# Mutating a minibinder against SSP2038

The target is the UPF0178 protein SSP2038 from Staphylococcus saprophyticus subsp. saprophyticus.

Target sequence: MTQVIIDGDACPVTNSIIELTKGTGIFVTVVRSFSHFSTVIQPEHVNIIYVDDGPDAVDYRIVKLVHSDDLVVTQDYGLASLLLNKAKIVMHHKGFIYNQENINTLLEQRHASAQFRKSGGRTKGPAAFTEEDVSKFESIFSNLIHKYFLETED

Starting binder sequence: DKIERIIRKIIKDLRKLVRELEPYGSEALRAAKSLLKKFERMLRNRDYDDRERFIDDIQEVTKVLQAGDRVLREEARQ

Co-folded model of the target and the binder:
Amino acid sequence: MTQVIIDGDACPVTNSIIELTKGTGIFVTVVRSFSHFSTVIQPEHVNIIYVDDGPDAVDYRIVKLVHSDDLVVTQDYGLASLLLNKAKIVMHHKGFIYNQENINTLLEQRHASAQFRKSGGRTKGPAAFTEEDVSKFESIFSNLIHKYFLETED
Amino acid sequence: DKIERIIRKIIKDLRKLVRELEPYGSEALRAAKSLLKKFERMLRNRDYDDRERFIDDIQEVTKVLQAGDRVLREEARQ
């Protein structure tokens, strides 16, 4: 069984994923801390899993849920690193696919930025997430699910 | 405080669902009534200190709301 797992506390493309998977046979699992509980009804292919508020609770649940045929969407480089050997695809909401090479670079940049701030330096915060960013994600995600999850079943 | 707000929201939405399902007498109606009584007791008795149990209970709410909506959509098609 193929599913998309979303790290749901900070994902700006959750609705895009839900819409693009509707009617495809692909299930969507959103993992979310209970403080974001909502009674909004989701389509039947969507499952919301609630976890406790903890710095790693979402991450630990995702690691337990993931299977080798799954796609995971997360902005957490540490979680993505743990998932490279466990999921088929690990993807950022900006549309790029994680691999060992880019994760090493991203983690090195995060460490360097933290050391720079510890010494009194300043770093730029992340840029705002735009409609162009959403469109880019949607295009890449749609192509991926057709390539790996829909067309290969035939 | 935050947990109480979540409980009050759940009670409000379950009361609405029970009213909407009442004409149809489905399994979803019975489940909604049962959960409603559970959450009303939980608020009244302040019985929500067990976080794992609370999360399991709110997980069940999502299932019941979805099932109830399915019944209402099916009845509206007729």
């Amino acid at each position: 069984m193929t599913q998309v797992i979303i790290d749901g506390d900070a994902c700006p493309v959750t609705n895009s994923i839900i819409e693009l998977t509707k009617g495809t046979g692909i299930f969507v699992t959103v993992v979310r801390s209970f403080s974001h509980f909502s009674t909004v009804i989701q389509p039947e292919h969507v499952n919301i899993i609630y976890v406790d508020d903890g710095p790693d609770a979402v991450d630990y649940r995702i690691v337990k849920l993931v299977h080798s045929d799954d796609l995971v969407v997360t902005q957490d480089y540490g979680l993505a690193s743990l998932l490279l050997n466990k999921a088929k695809i690990v993807m950022h909401h900006k549309g790029f696919i994680y691999n060992q090479e880019n994760i090493n670079t991203l983690l090195e940049q995060r460490h360097a930025s933290a050391q720079f701030r510890k010494s009194g330096g300043r770093t730029k915060g992340p840029a705002a997430f735009t409609e162009e960013d959403v469109s880019k994600f949607e295009s890449i995600f749609s192509n991926l699910i057709h390539k790996y999850f829909l067309e290969t079943e035939d | 405080d935050k947990i109480e707000r979540i409980i009050r929201k759940i009670i409000k939405d379950l009361r609405k669902l029970v009213r909407e399902l009442e004409p149809y007498g489905s399994e979803a109606l019975r489940a909604a009534k049962s959960l409603l009584k559970k959450f009303e007791r939980m608020l009244r008795n302040r019985d929500y200190d067990d976080r794992e149990r609370f999360i399991d209970d709110i997980q069940e709410v999502t299932k019941v709301l979805q099932a109830g909506d399915r019944v209402l959509r099916e009845e509206a098609r007729q």

Every structure and every change in binding described here comes from computation, not from an experiment.

## 1. Glutamines 59 and 66 to leucine

Mutating the binder's glutamines 59 and 66 to leucine sends computed binding far down. In the parent, both reach from helix 3 to hydrogen-bond with the target's backbone: Gln59 at Ile48 and Tyr50, Gln66 at Gln42 and Pro43. Leucine's side chain cannot make these bonds, which may be why the mutant has no reliably predicted placement.

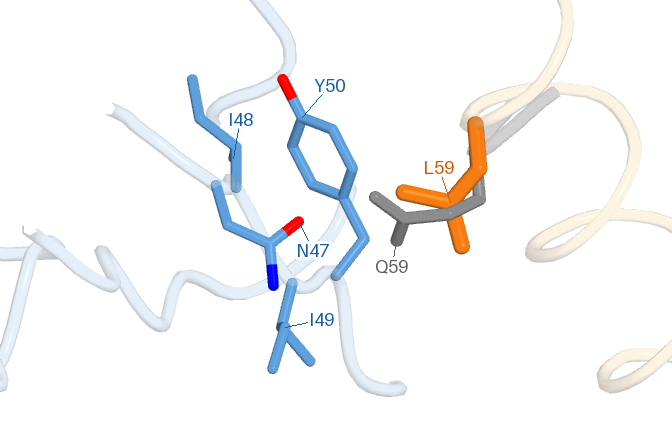
Binder glutamine 59 (gray) to leucine (orange), with target Asn47, Ile48, Ile49 and Tyr50 in blue. The close-ups each come from a single predicted structure, whose polar contacts are dashed; some don't hold up in repeat predictions, and the text doesn't count them.

## 2. Isoleucine 6 to proline, isoleucine 55 to serine

With isoleucine 6 changed to proline and isoleucine 55 to serine, computed binding drops steeply. The parent's Ile6 touches target Phe34 and Phe37, and its Ile55 lies against target Phe34, Tyr50, Val51 and Asp52. The mutant's docking is uncertain, but proline probably distorts helix 1, while serine gives up hydrophobic surface on helix 3.

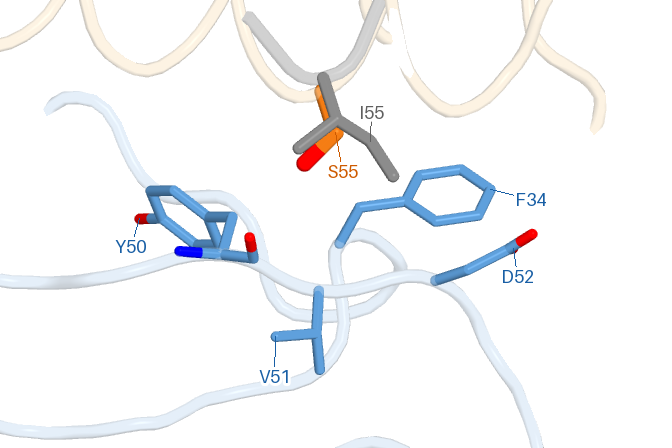
Isoleucine 55 to serine, overlaid on the parent's pose beside target Phe34, Tyr50, Val51 and Asp52.

## 3. Isoleucine 58 to tryptophan, arginine 73 to tyrosine

This mutant takes isoleucine 58 to tryptophan and arginine 73 to tyrosine, both in helix 3. Computed binding goes down sharply, and no convincing complex emerges. Ile58 sits among target Phe34, Phe37 and Tyr50, where tryptophan may be too bulky. Tyrosine also lacks the charge for Arg73's salt bridge to target Glu44.

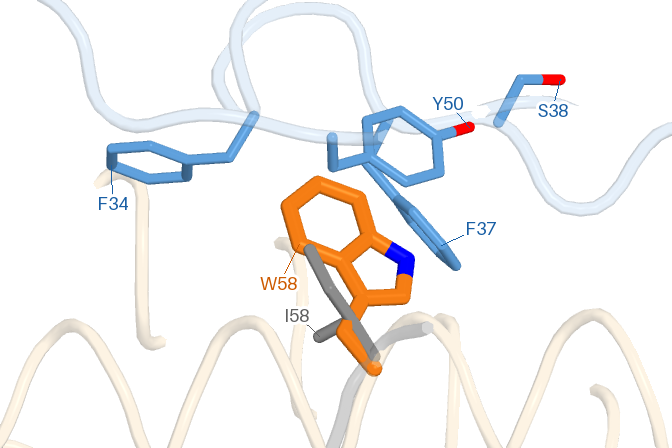
Isoleucine 58 to tryptophan, overlaid on the parent's pose near target Phe34, Phe37 and Tyr50.

## 4. Lysine 9 to glutamate, glutamate 75 to alanine

Changing lysine 9 to glutamate and glutamate 75 to alanine raises computed binding, making this mutant the parent. Position 9, in helix 1, only grazes target Thr39 before and after, and position 75, in helix 3, has no lasting target contact. The contacts do not explain the gain.

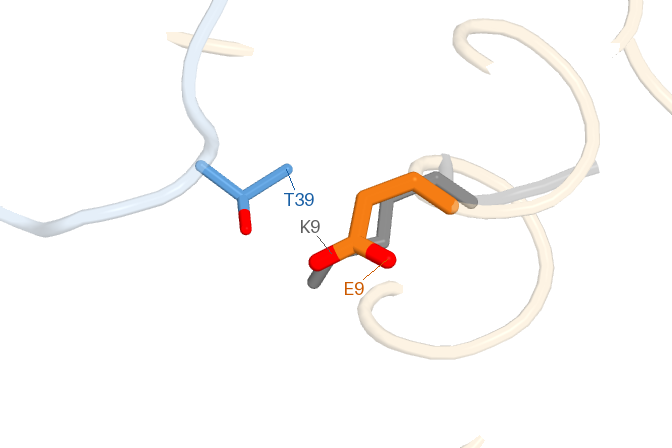
Lysine 9 to glutamate, near target Thr39.

## 5. Isoleucine 58 to valine, arginine 70 to phenylalanine

When isoleucine 58 goes to valine and arginine 70 to phenylalanine, computed binding falls a long way. Val58 still reaches the same three target rings, but Phe70 merely rests against target Glu44, where arginine made a salt bridge. Elsewhere, binder Ile3 and Arg51 lose target Phe34, and binder Lys2 loses target Ser35. Either the missing charge or the smaller side chain at 58 could be responsible.

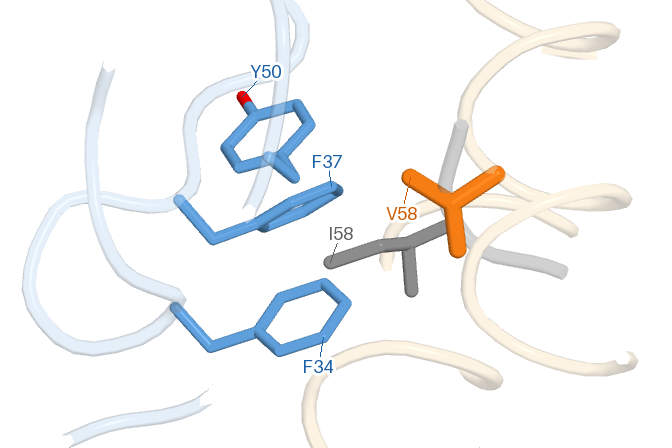
Isoleucine 58 to valine, with target Phe34, Phe37 and Tyr50.

## 6. Isoleucine 58 to tyrosine, valine 61 to tryptophan

Mutating isoleucine 58 to tyrosine and valine 61 to tryptophan drives computed binding far down. The original residues sit a helical turn apart, and both touch target Phe37. Two large rings probably overcrowd that spot, though the mutant cannot be placed with confidence.

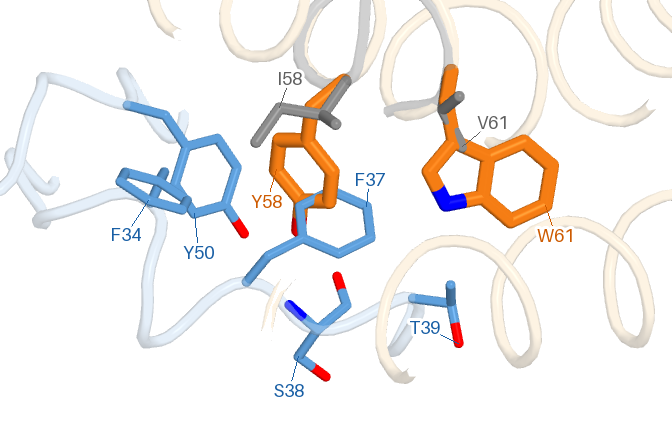
Isoleucine 58 to tyrosine and valine 61 to tryptophan, overlaid on the parent's pose near target Phe34, Phe37 and Tyr50.

## 7. Isoleucine 10 to valine, isoleucine 58 to leucine

Here isoleucine 10 becomes valine and isoleucine 58 becomes leucine. Computed binding goes up, and both mutations carry forward. Val10, in helix 1, keeps the contact with target Phe37. Leu58 holds target Phe34 and Phe37 but gives up Tyr50, while binder Leu65 loses target Ile41. Lost contacts do not explain a gain, but the pair may fit the two phenylalanines more comfortably.

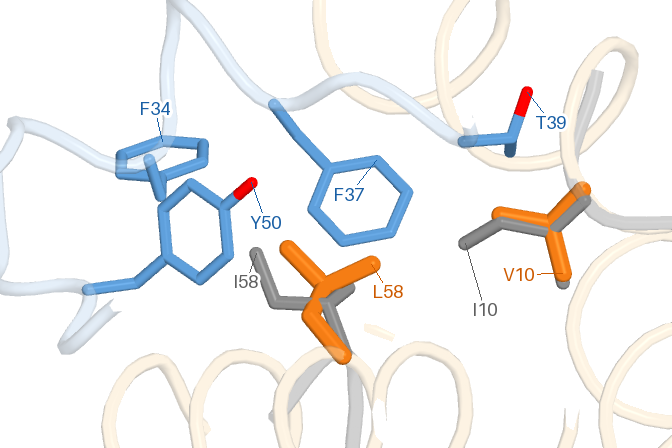
Isoleucine 10 to valine and isoleucine 58 to leucine, with target Phe34, Phe37, Thr39 and Tyr50.

## 8. Glutamine 66 to arginine

On its own, glutamine 66 to arginine lifts computed binding, and the mutation joins the parent. Arg66 keeps the hydrogen bonds to the target backbone at Gln42 and Pro43, adds another at Val46, and lies against target Glu44. Its longer reach and several hydrogen-bond donors plausibly suit the backbone carbonyls there. Binder Thr62 and Leu65 also gain contact with target Phe37 and Ile41, respectively.

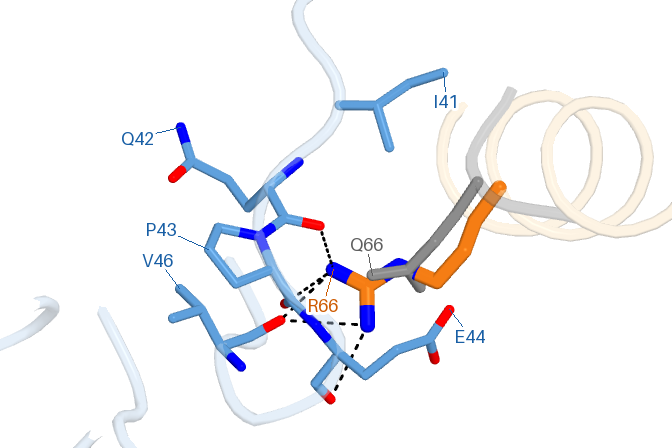
Glutamine 66 to arginine, with target Gln42, Pro43, Glu44 and Val46.

## 9. Phenylalanine 54 to tyrosine

Switching phenylalanine 54 to tyrosine brings computed binding down. This helix 3 ring still meets target Phe34, but binder Lys2 loses a salt bridge to target Asp53. The added hydroxyl may sit poorly in these nonpolar surroundings.

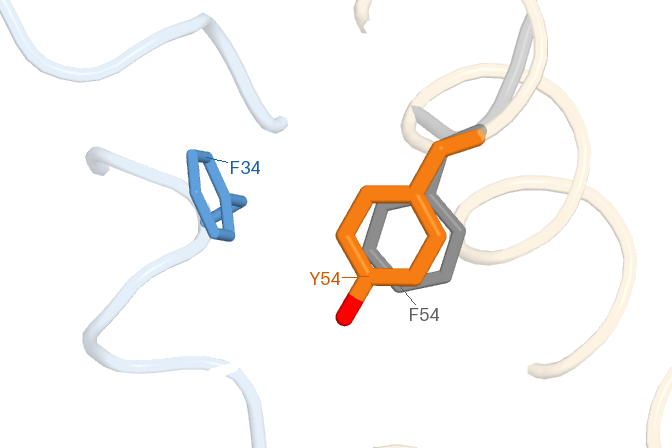
Phenylalanine 54 to tyrosine, beside target Phe34.

## 10. Phenylalanine 54 to histidine

Taking phenylalanine 54 to histidine lowers computed binding greatly. His54 has no stable hold on target Phe34. Binder Lys2 also loses target Ser35 and Asp53, and binder Thr62 loses target Phe37. A smaller, more polar ring seems to loosen the packing well beyond its own position.

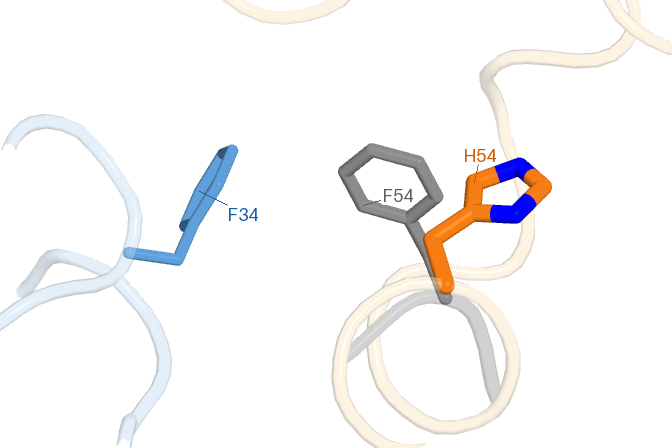
Phenylalanine 54 to histidine, beside target Phe34.

## 11. Arginine 46 to glycine

The binder mutation arginine 46 to glycine leaves computed binding about level, so the parent stays. Neither residue makes a persistent target contact from this loop position, which likely explains the tolerance.

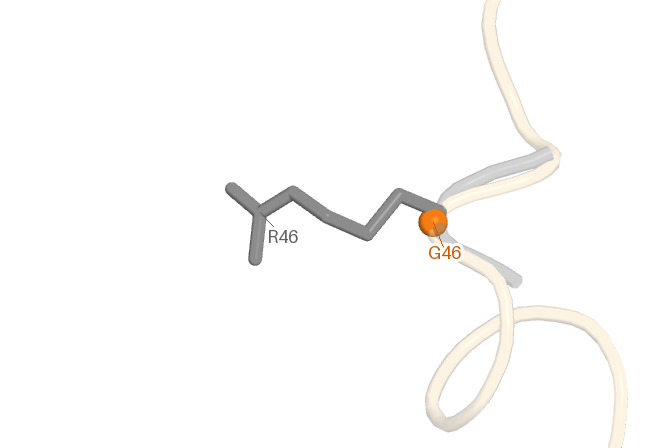
Binder arginine 46 to glycine, with no target residue close enough to show.

## 12. Threonine 62 to serine, arginine 66 to glutamine

Pairing threonine 62 to serine with arginine 66 to glutamine sends computed binding down. Without threonine's methyl group, Ser62 in helix 3 hardly reaches target Phe37. Of arginine's contacts, Gln66 keeps only the backbone bond to target Gln42, and binder Leu65 slips off target Ile41. Both mutations may contribute.

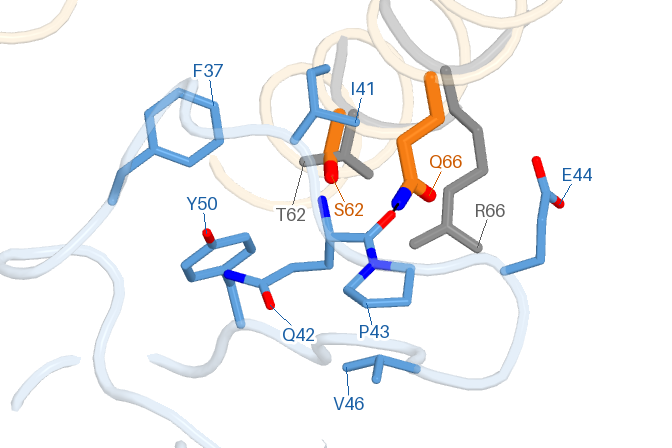
Threonine 62 to serine and arginine 66 to glutamine, with target Phe37, Gln42, Pro43, Glu44 and Val46.

## 13. Arginine 51 to glycine, aspartate 69 to tyrosine

With binder arginine 51 mutated to glycine and aspartate 69 to tyrosine, computed binding plunges. Gly51 loses arginine's packing against target Phe34 and its salt bridge to target Asp52, whereas Tyr69 keeps the contact with target Ile41. Binder Ile3, Gln59 and Leu65 also lose their links to target Phe34, Ile48 and Ile41, respectively. Glycine, which may also fray helix 3, is a plausible cause, but it is not tested alone.

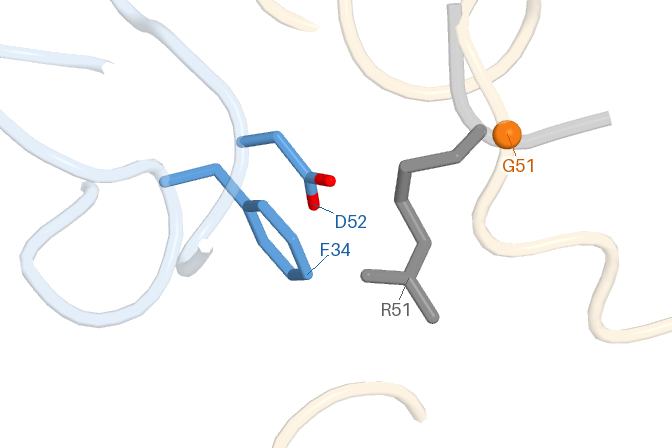
Arginine 51 to glycine, with target Phe34 and Asp52.

## 14. Isoleucine 6 to valine, leucine 58 to isoleucine

This mutant combines isoleucine 6 to valine with leucine 58 to isoleucine, and computed binding declines. Val6 still touches target Phe34 and Phe37, while Ile58 trades target Phe34 for Tyr50. Among other shifts, binder Arg51 leaves target Phe34, and binder Thr62 moves from target Phe37 to Tyr50. New polar contacts with target Ser35 and Asp53 apparently do not make up for the poorer coverage of the phenylalanines.

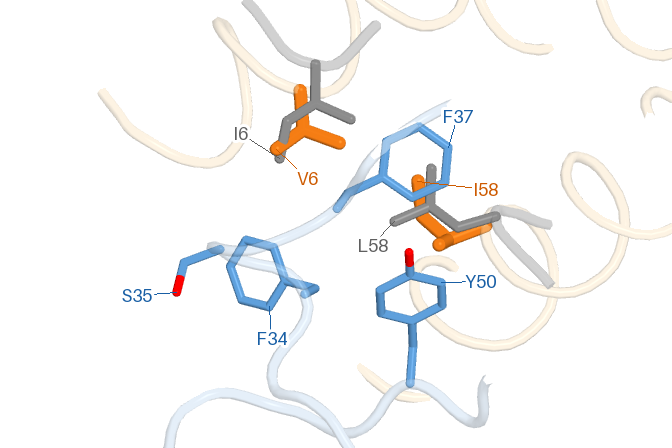
Isoleucine 6 to valine and leucine 58 to isoleucine, with target Phe34, Ser35, Phe37 and Tyr50.

## 15. Aspartate 13 to alanine, arginine 66 to glutamine

After aspartate 13 goes to alanine and arginine 66 to glutamine, computed binding is essentially unchanged, and the parent is kept. Ala13, in helix 1, touches target Thr39 without aspartate's hydrogen bond, and Gln66 again bonds only to target Gln42. Alanine might offset the loss of arginine, perhaps by favoring the helix, but the contacts offer no explanation.

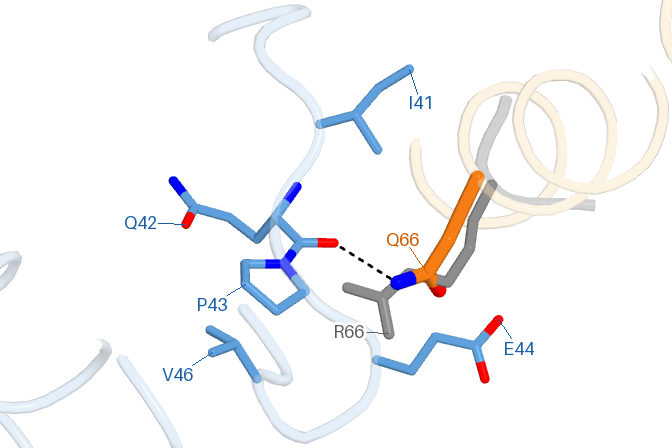
Arginine 66 to glutamine, with target Gln42, Pro43, Glu44 and Val46.

## 16. Asparagine 45 to tyrosine, threonine 62 to serine

Changing asparagine 45 to tyrosine and threonine 62 to serine holds computed binding roughly steady, and neither mutation is kept. Position 45, in helix 2, has no regular target contact either way. Ser62 only brushes target Phe37 and Tyr50, while binder Glu9 gains a hydrogen bond to target Thr39. Serine's tolerance here suggests that losing Arg66 contributes to the drop in mutant 12.

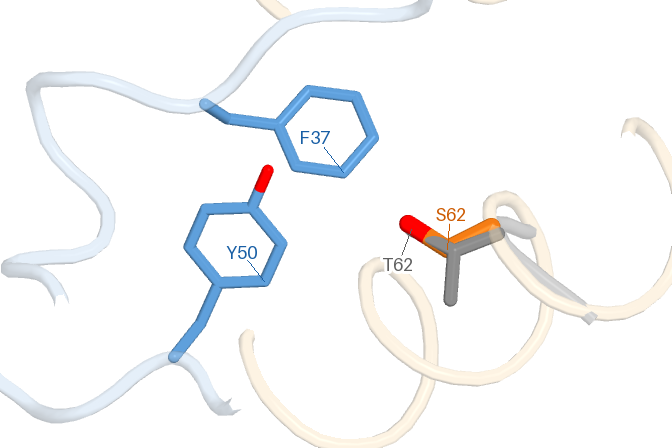
Threonine 62 to serine, with target Phe37 and Tyr50.

## What the target wants

The best design is mutant 8, whose computed binding is far above that of the starting binder. It carries lysine 9 to glutamate, isoleucine 10 to valine, isoleucine 58 to leucine, glutamine 66 to arginine and glutamate 75 to alanine.

Final binder sequence: DKIERIIREVIKDLRKLVRELEPYGSEALRAAKSLLKKFERMLRNRDYDDRERFIDDLQEVTKVLRAGDRVLREAARQ

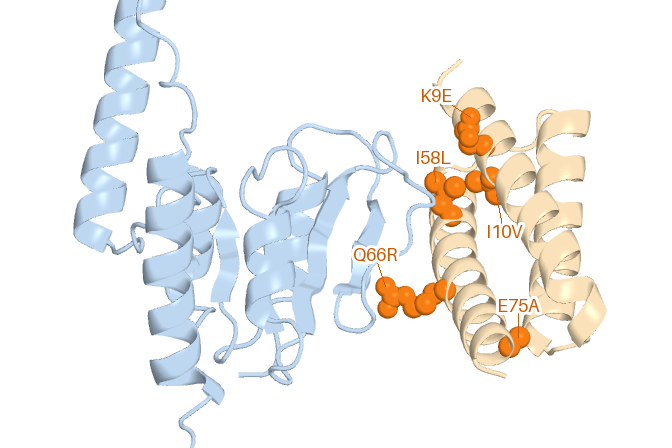
The final complex, with the target pale blue, the binder pale orange and side chains that differ from the start as orange spheres.

The predictions favor a close, nonpolar fit around target Phe34 and Phe37, supplied by binder Ile3, Ile6, Val10, Phe54, Ile55, Leu58 and Val61. Phenylalanine beats both tyrosine and histidine at 54. Leucine looks best at 58, although that position never changes alone.

Around this core, they favor hydrogen-bond donors facing the target's backbone, namely binder Gln59 and Arg66, the latter being the only gain traced to a single mutation. They also favor keeping positive charges opposite the target's acidic loop residues: binder Arg51 at Asp52, Lys2 at Asp53, and Arg70 and Arg73 at Glu44.

The changes to avoid, inferred from paired mutations, are large rings at 58 and 61, proline or glycine at helical contact positions, a small polar residue at 55, and hydrophobic replacements for the backbone-binding or salt-bridging side chains.